# Substitutions in a minibinder against a TfoX N-terminal domain-containing protein

The starting design is a 77-residue minibinder of three helices, two of which lie against the target, a TfoX N-terminal domain-containing protein from Pseudomonadota. All structures and outcomes here are model predictions, and none is an experimental measurement.

Starting design: QPSRRLRREIRELQLIYDVFLYLMRVQGEVTPEEEAEHERRKRAAVERLMRSDRAARRGGRRTARDAMREVVEELEQ

Target: MLLGPVVPRGMFGGWGFFLDGTMIALVAGEALYLKTDATTRPRFEAAGSEAFVYRSRKGPVAMSYWRAPAGSEADPGAMLPWAELAVAAARRAATRKASRQQR

Co-folded model of the target and the binder:
Amino acid sequence: MLLGPVVPRGMFGGWGFFLDGTMIALVAGEALYLKTDATTRPRFEAAGSEAFVYRSRKGPVAMSYWRAPAGSEADPGAMLPWAELAVAAARRAATRKASRQQR
Amino acid sequence: QPSRRLRREIRELQLIYDVFLYLMRVQGEVTPEEEAEHERRKRAAVERLMRSDRAARRGGRRTARDAMREVVEELEQ
Repeated sequence: MLLGPVVPRGMFGGWGFFLDGTMIALVAGEALYLKTDATTRPRFEAAGSEAFVYRSRKGPVAMSYWRAPAGSEADPGAMLPWAELAVAAARRAATRKASRQQR
Repeated sequence: QPSRRLRREIRELQLIYDVFLYLMRVQGEVTPEEEAEHERRKRAAVERLMRSDRAARRGGRRTARDAMREVVEELEQ
């Protein structure tokens, strides 16, 4: 399945990566965070990962972007399954948004 | 020699390029030629960042963060 081009944008004190209008990844503080949802979050938790916390003017906000597990950032083969989870979560979010925007 | 701040920015820039490659692979096969070109662009971007940092240190006019923003914007093309 082909995806559109990935577009980087400066945000959240780092760089957000957008695919078809949905942020699927975030690089901040030398760490990569990947989009999660209720389906995938347990896998990130089991791997010992943690959510990105954005420090807003109203206080800290934990986002549904979880750090890529230890060791995965140095090895593309180890990263691939986690990147696939992020794209899948983004696809589910996009589907829910399209359903709510009925004409 | 690179400052601690510049080294951090270089690693962040390299990670940004690596993310592009990871997502390309999720979308489909990446040929050895495409991978090599991506790595070349990553290396060139690091060199550009280092050059911009040296210029900013002499003149005090630009930060390495500003130079990094320029490089990331070029990735969109």

Binder helix 1 supplies most of the interface. Its L15, I16, V19, F20 and L23 cover a hydrophobic surface, largely on strands, that includes target W15, F17, I24, V27 and L32. Binder R11 forms a salt bridge with target E30 at one end, while binder Y22, R25 and V26 meet a target helix at the other. From helix 3, binder M68, R69 and V72 gather around target W15.

## Candidate 1: M68F and R69L

Binder M68 and R69, both resting on target W15, become phenylalanine and leucine. The candidate ranks far worse than the start, which remains the working design. It has no reliable predicted pose, so contacts cannot show which substitution is responsible.

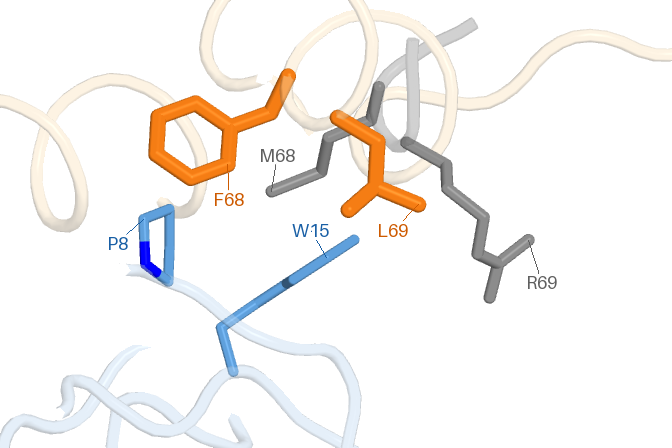
M68F and R69L are laid onto the starting pose near target P8 and W15, with old side chains gray, new ones orange and target residues blue. Dashes in these pictures mark polar contacts in a single prediction; only those that persist from model to model count as bonds in the text.

## Candidate 2: V19T

Binder V19, in the middle of helix 1, touches target F17 and L32. Threonine here is computed to be favorable and enters the working design. It keeps both contacts, and binder L23 now also reaches target F17. Threonine resembles valine in shape, which probably preserves the fit, but the contacts reveal no role for its hydroxyl.

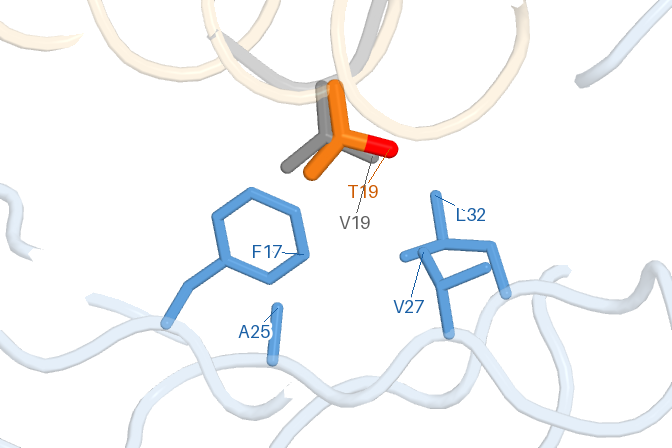
V19T is shown among target F17, A25, V27 and L32.

## Candidate 3: H38E and Q77L

Neither binder H38, in helix 2, nor the terminal Q77 touches the target steadily. Changing them to glutamate and leucine brings a large predicted loss, and the pair is dropped. The binder can no longer be placed with confidence, a result the earlier contacts do not explain.

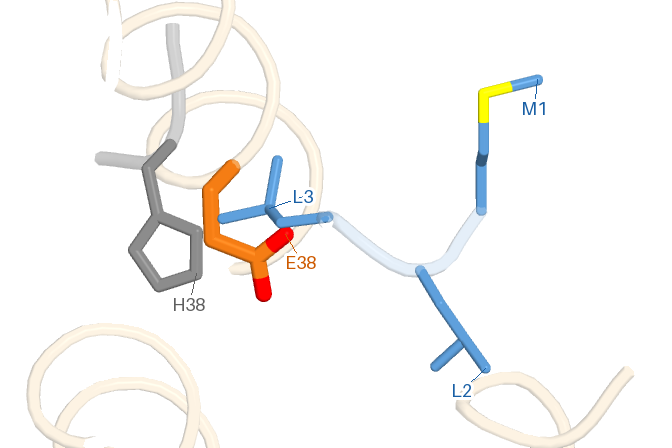
H38E appears with target M1, L2 and L3.

## Candidate 4: R41S and R69F

Serine replaces binder R41, a helix 2 residue without a lasting target contact, and phenylalanine replaces binder R69 beside target W15. The result is far inferior to the working design by the score, and its pose is uncertain. A rigid ring may fit poorly against the tryptophan, though removing R41 could matter as much.

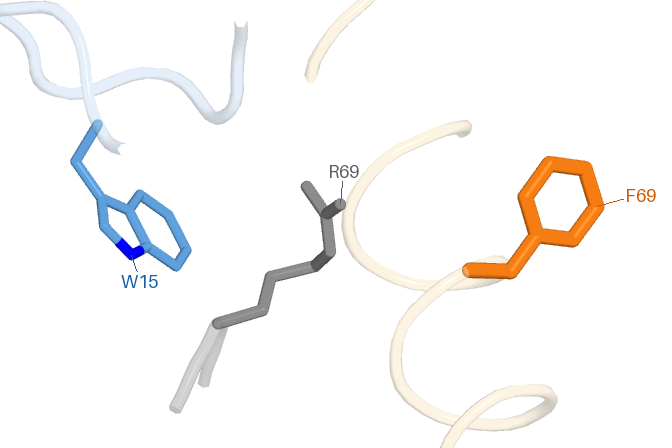
R69F is overlaid on the working design's pose beside target W15.

## Candidate 5: R41Y and R69L

The same two binder arginines change, R41 to tyrosine away from the contact surface and R69 to leucine at target W15. This candidate ranks far below the working design and yields no dependable pose. It shares R69L with candidate 1, which casts suspicion on the leucine without isolating it.

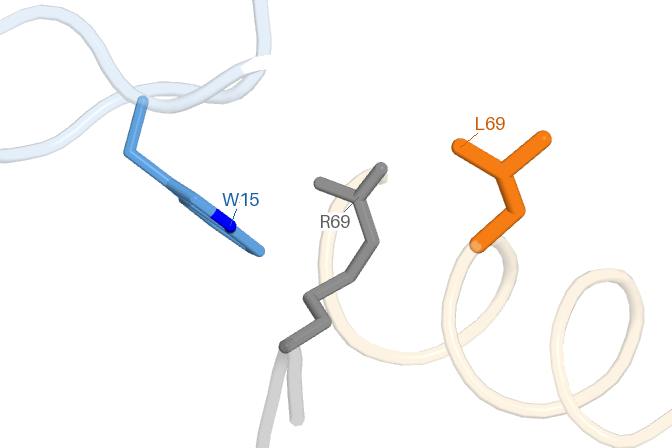
R69L is superimposed on the working design's pose next to target W15.

## Candidate 6: T19W and Q27F

Two helix 1 residues become aromatic: binder T19, which lies on target F17 and L32, and binder Q27, which only grazes target P5 and V6. The pair is computed to be unfavorable and is not kept.

Binder W19 adds contacts with target V27 and E73, binder F27 reaches target A83 and V87, and binder Y22 gains hydrogen bonds to the target backbone. However, the pose shifts, separating binder R8 from target E30 and binder L15 from target V27 and A31. The added bulk may lever the early part of helix 1 off its site.

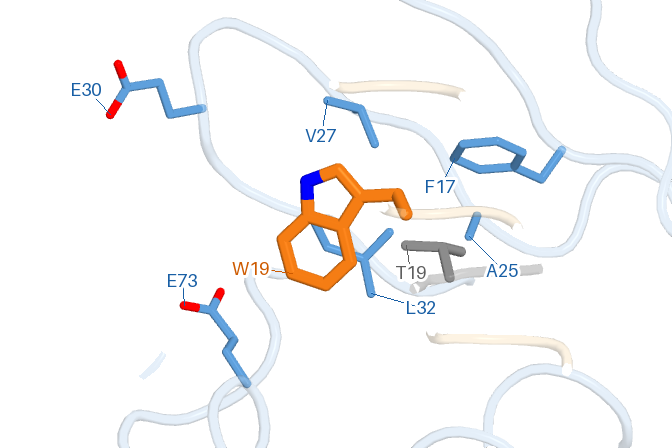
T19W is drawn with target F17, A25, V27, E30, L32 and E73.

## Candidate 7: R41L

Binder R41, which has no steady partner on the target, changes alone to leucine. The candidate ranks worse, so arginine stays. Leucine makes no steady contact either, yet the pose moves. The arginine may act indirectly, through overall charge or the binder's own fold.

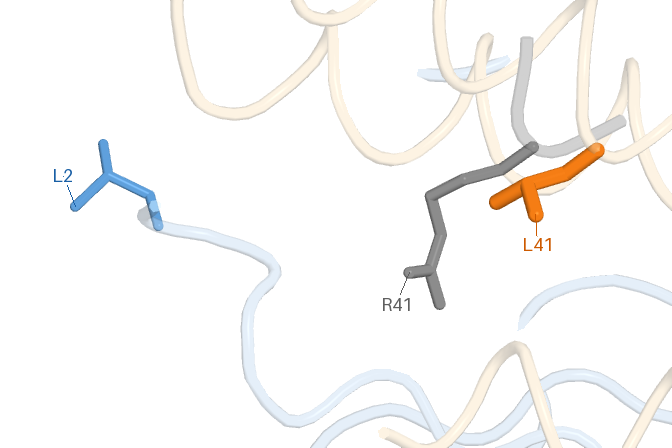
R41L is shown with target L2.

## Candidate 8: R41E and E76W

This candidate reverses the charge at binder position 41, outside the interface, and puts tryptophan in place of binder E76, a tail residue touching target V7 and P8. The predicted loss is large, and neither substitution is retained. No trustworthy pose emerges. The result fits a preference for R41, although the bulky tryptophan may also contribute.

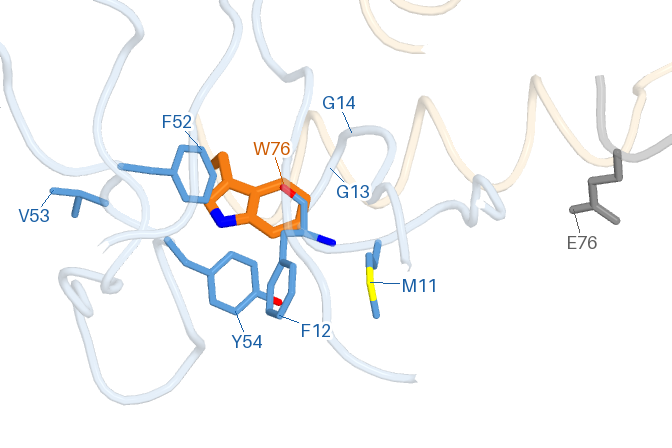
E76W is laid onto the working design's pose, with target M11, F12, G13, G14, F52, V53 and Y54 drawn.

## Candidate 9: I16V and F20Q

In helix 1, binder I16 contacts target W15, F17 and V27, while binder F20 covers target V6, P8 and F17. With valine and glutamine in their places, the candidate is superior by the score and becomes the working design.

Binder V16 keeps the isoleucine's partners and adds target P8, which binder L75 now touches too. Binder Q20 trades ring packing for a hydrogen bond to the backbone of target V6. Smaller side chains may let the helix settle more comfortably, but their separate effects are unknown.

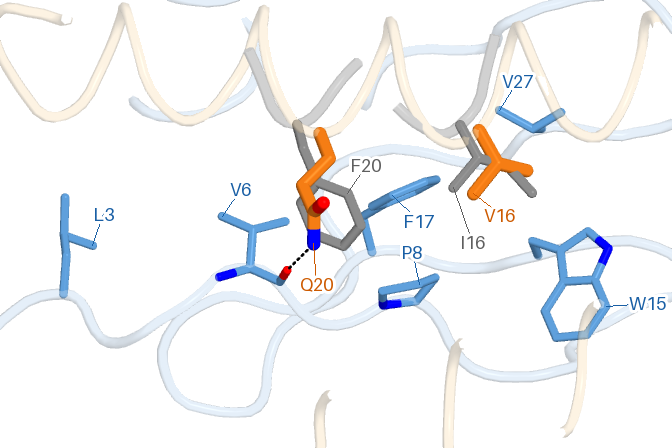
I16V and F20Q appear among target L3, V6, P8, W15, F17 and V27.

## Candidate 10: E12D

Binder E12, in helix 1, lies against target W15 and G29, and aspartate keeps its charge while removing one methylene. The substitution is computed to be strongly unfavorable, so glutamate remains.

Binder D12 instead contacts target E30 and hydrogen-bonds to its backbone, while binder T19 loses target V27. The shorter side chain probably cannot reach the tryptophan, and it may place its negative charge too near the target glutamate.

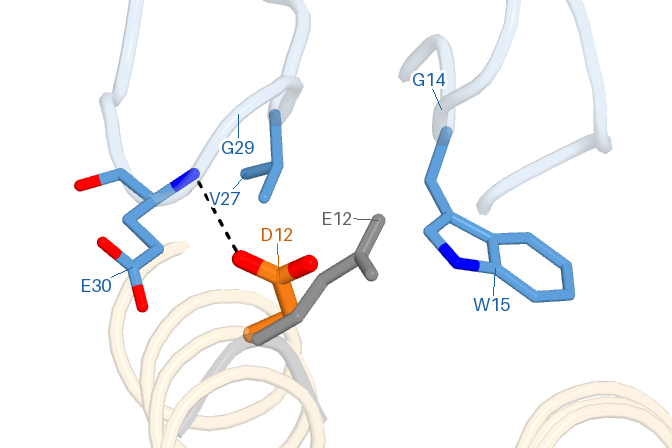
E12D is shown near target G14, W15, V27, G29 and E30.

## Candidate 11: T19I, R69L and V72Q

Binder T19 sits on target F17, V27 and L32, binder R69 now just brushes target W15, and binder V72 contacts target P8 and W15. Replacing them with isoleucine, leucine and glutamine ranks far worse, and all three substitutions are discarded. The pose is too uncertain to read. A polar amide at position 72 may suit the nonpolar patch badly, but either accompanying change could also be responsible.

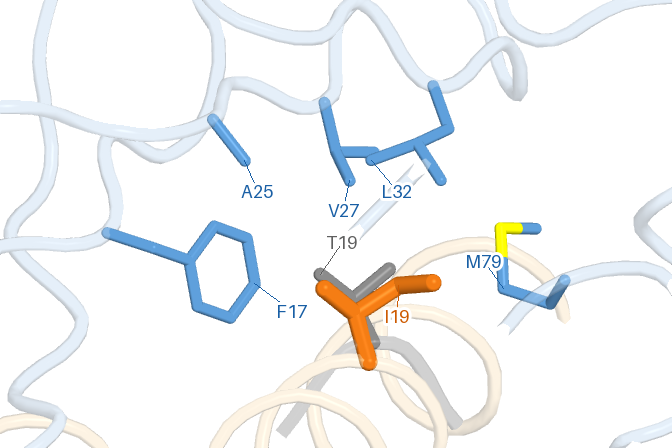
T19I is drawn with target F17, A25, V27, L32 and M79.

## Candidate 12: Q20F and A67V

Binder Q20, hydrogen-bonded to the backbone of target V6, returns to phenylalanine, and binder A67, in helix 3 with no steady target contact, becomes valine. Together they give a predicted gain and are carried forward.

Binder F20 rests on target V6 and F17, while binder V67 stays off the interface. Binder Q27 gains a hydrogen bond to the backbone of target G4, and target P8 exchanges contact with binder V16 for binder E76. Restored hydrophobic packing is a plausible reason, which would suggest that glutamine is not what helps candidate 9, though neither comparison isolates position 20.

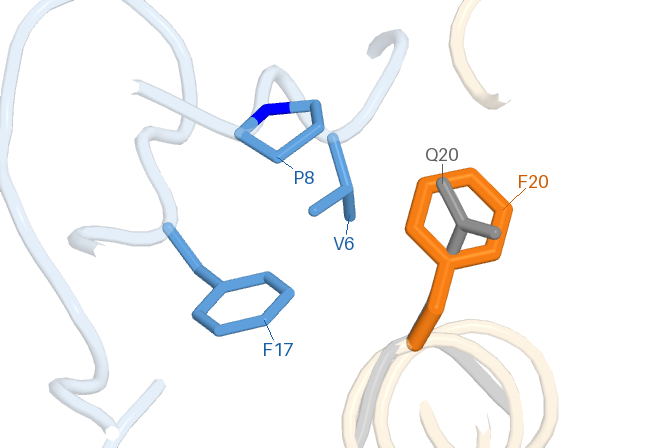
Q20F appears beside target V6, P8 and F17.

## Candidate 13: Y22L, R69M and E76P

Binder Y22 touches target L32 and M79, binder R69 skims target W15, and binder E76 lies on target P8. The candidate with leucine, methionine and proline at these positions ranks better and becomes the working design.

Binder L22 fits against M79, L80 and A83 of the target helix, binder M69 contacts target G10 and W15, and binder P76 only grazes target V6. Binder L15, F20 and L75 lose their contacts with target L32, F17 and P8, respectively. The new nonpolar packing may outweigh those losses. Methionine is unbranched and flexible like arginine, which could explain why it is accommodated when every candidate with leucine or phenylalanine at position 69 fares poorly.

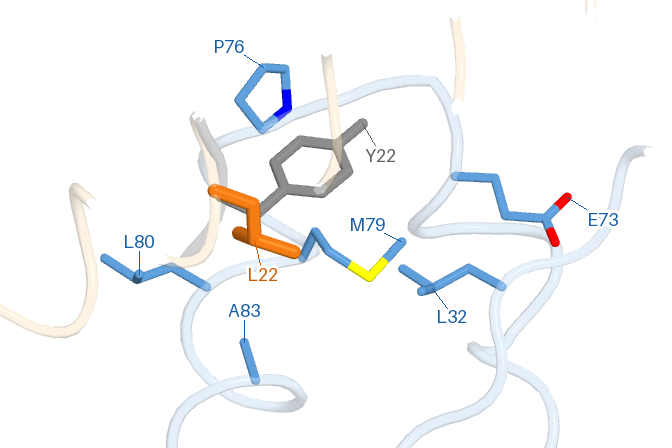
Y22L is shown with target L32, E73, P76, M79, L80 and A83.

## Candidate 14: R7K and P76A

Lysine replaces binder R7, which has no regular target contact in helix 1, and alanine replaces binder P76, at the edge of target V6. The ranking is essentially unchanged, and the working design stands. Binder A76 gains target P8 while binder M69 loses target G10, changes that may offset each other.

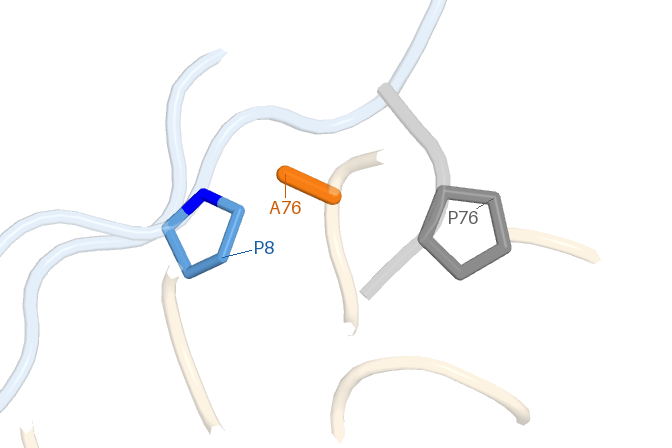
Binder P76A is drawn next to target P8.

## Candidate 15: V72F

Binder V72, in helix 3 against target P8 and W15, grows to phenylalanine. By the score this is far inferior, and valine is kept. The ring touches the same two residues, but binder M69 loses target G10. It probably crowds a space that valine already fills, gaining no new partner.

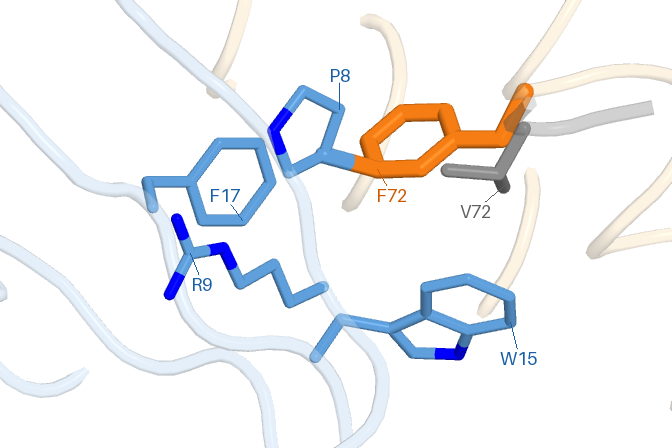
V72F appears among target P8, R9, W15 and F17.

## Candidate 16: R25L

Binder R25, late in helix 1, makes only glancing contact with target P76 and L80. Leucine ranks about level with it and is not adopted. The new side chain scarcely reaches target L80, and binder T19 loses target V27. This position seems too peripheral to reward a hydrophobic residue.

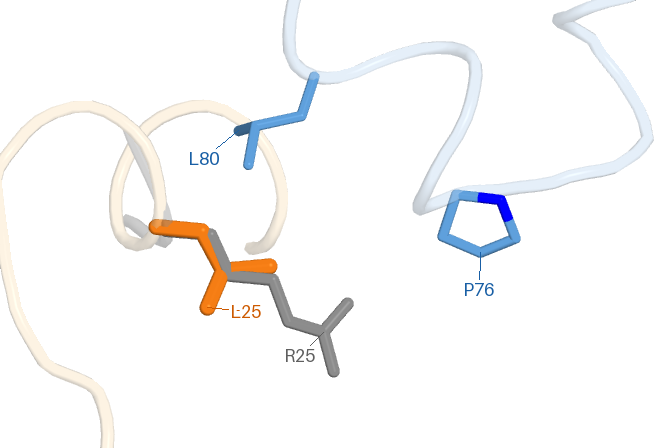
R25L is shown beside target P76 and L80.

## The final design and what the target wants

The best design overall is candidate 13, which ranks far better than the start and has a confidently predicted interface. It carries I16V, V19T, Y22L, A67V, R69M and E76P, with position 20 back at its original phenylalanine.

Final design: QPSRRLRREIRELQLVYDTFLLLMRVQGEVTPEEEAEHERRKRAAVERLMRSDRAARRGGRRTARDVMMEVVEELPQ

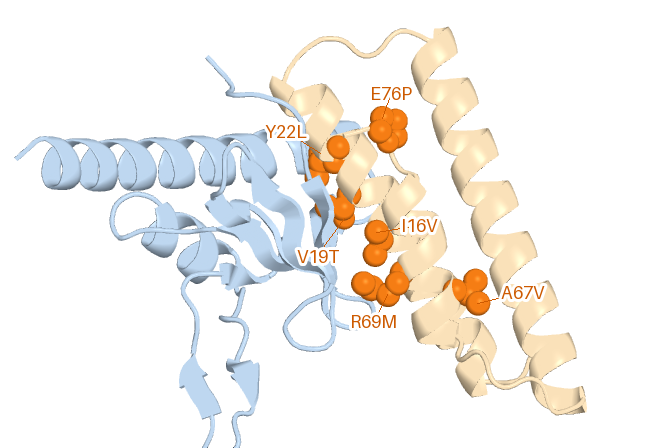
The whole final complex is shown with the target pale blue, the binder pale orange and side chains that differ from the start as orange spheres.

The predictions favor a mostly nonpolar helix face across the target's strands. Small, beta-branched side chains suit binder positions 16 and 19, over target F17 and V27, with the larger binder L15, F20 and L23 around them. Aliphatic binder L22 and V26 cover the target helix near L80 and A83. At the polar end, binder R11 pairs with target E30, and position 12 appears to need glutamate's reach to hydrogen-bond with target W15.

That tryptophan also anchors binder helix 3, through R65, M68, M69 and V72. Here the predictions favor flexible, unbranched side chains at 68 and 69 and a compact hydrophobic one at 72, although 68 and 69 are only ever changed alongside other positions.

The clearest things to avoid are aspartate at binder position 12, phenylalanine at 72 and replacement of R41, despite its lack of steady target contact. Combined substitutions also argue against extra bulk at 19 and leucine or phenylalanine at 69. Binder positions 7 and 25 appear more tolerant. Across this surface, the predictions favor side chains that fit the available space over ones that simply add contacts.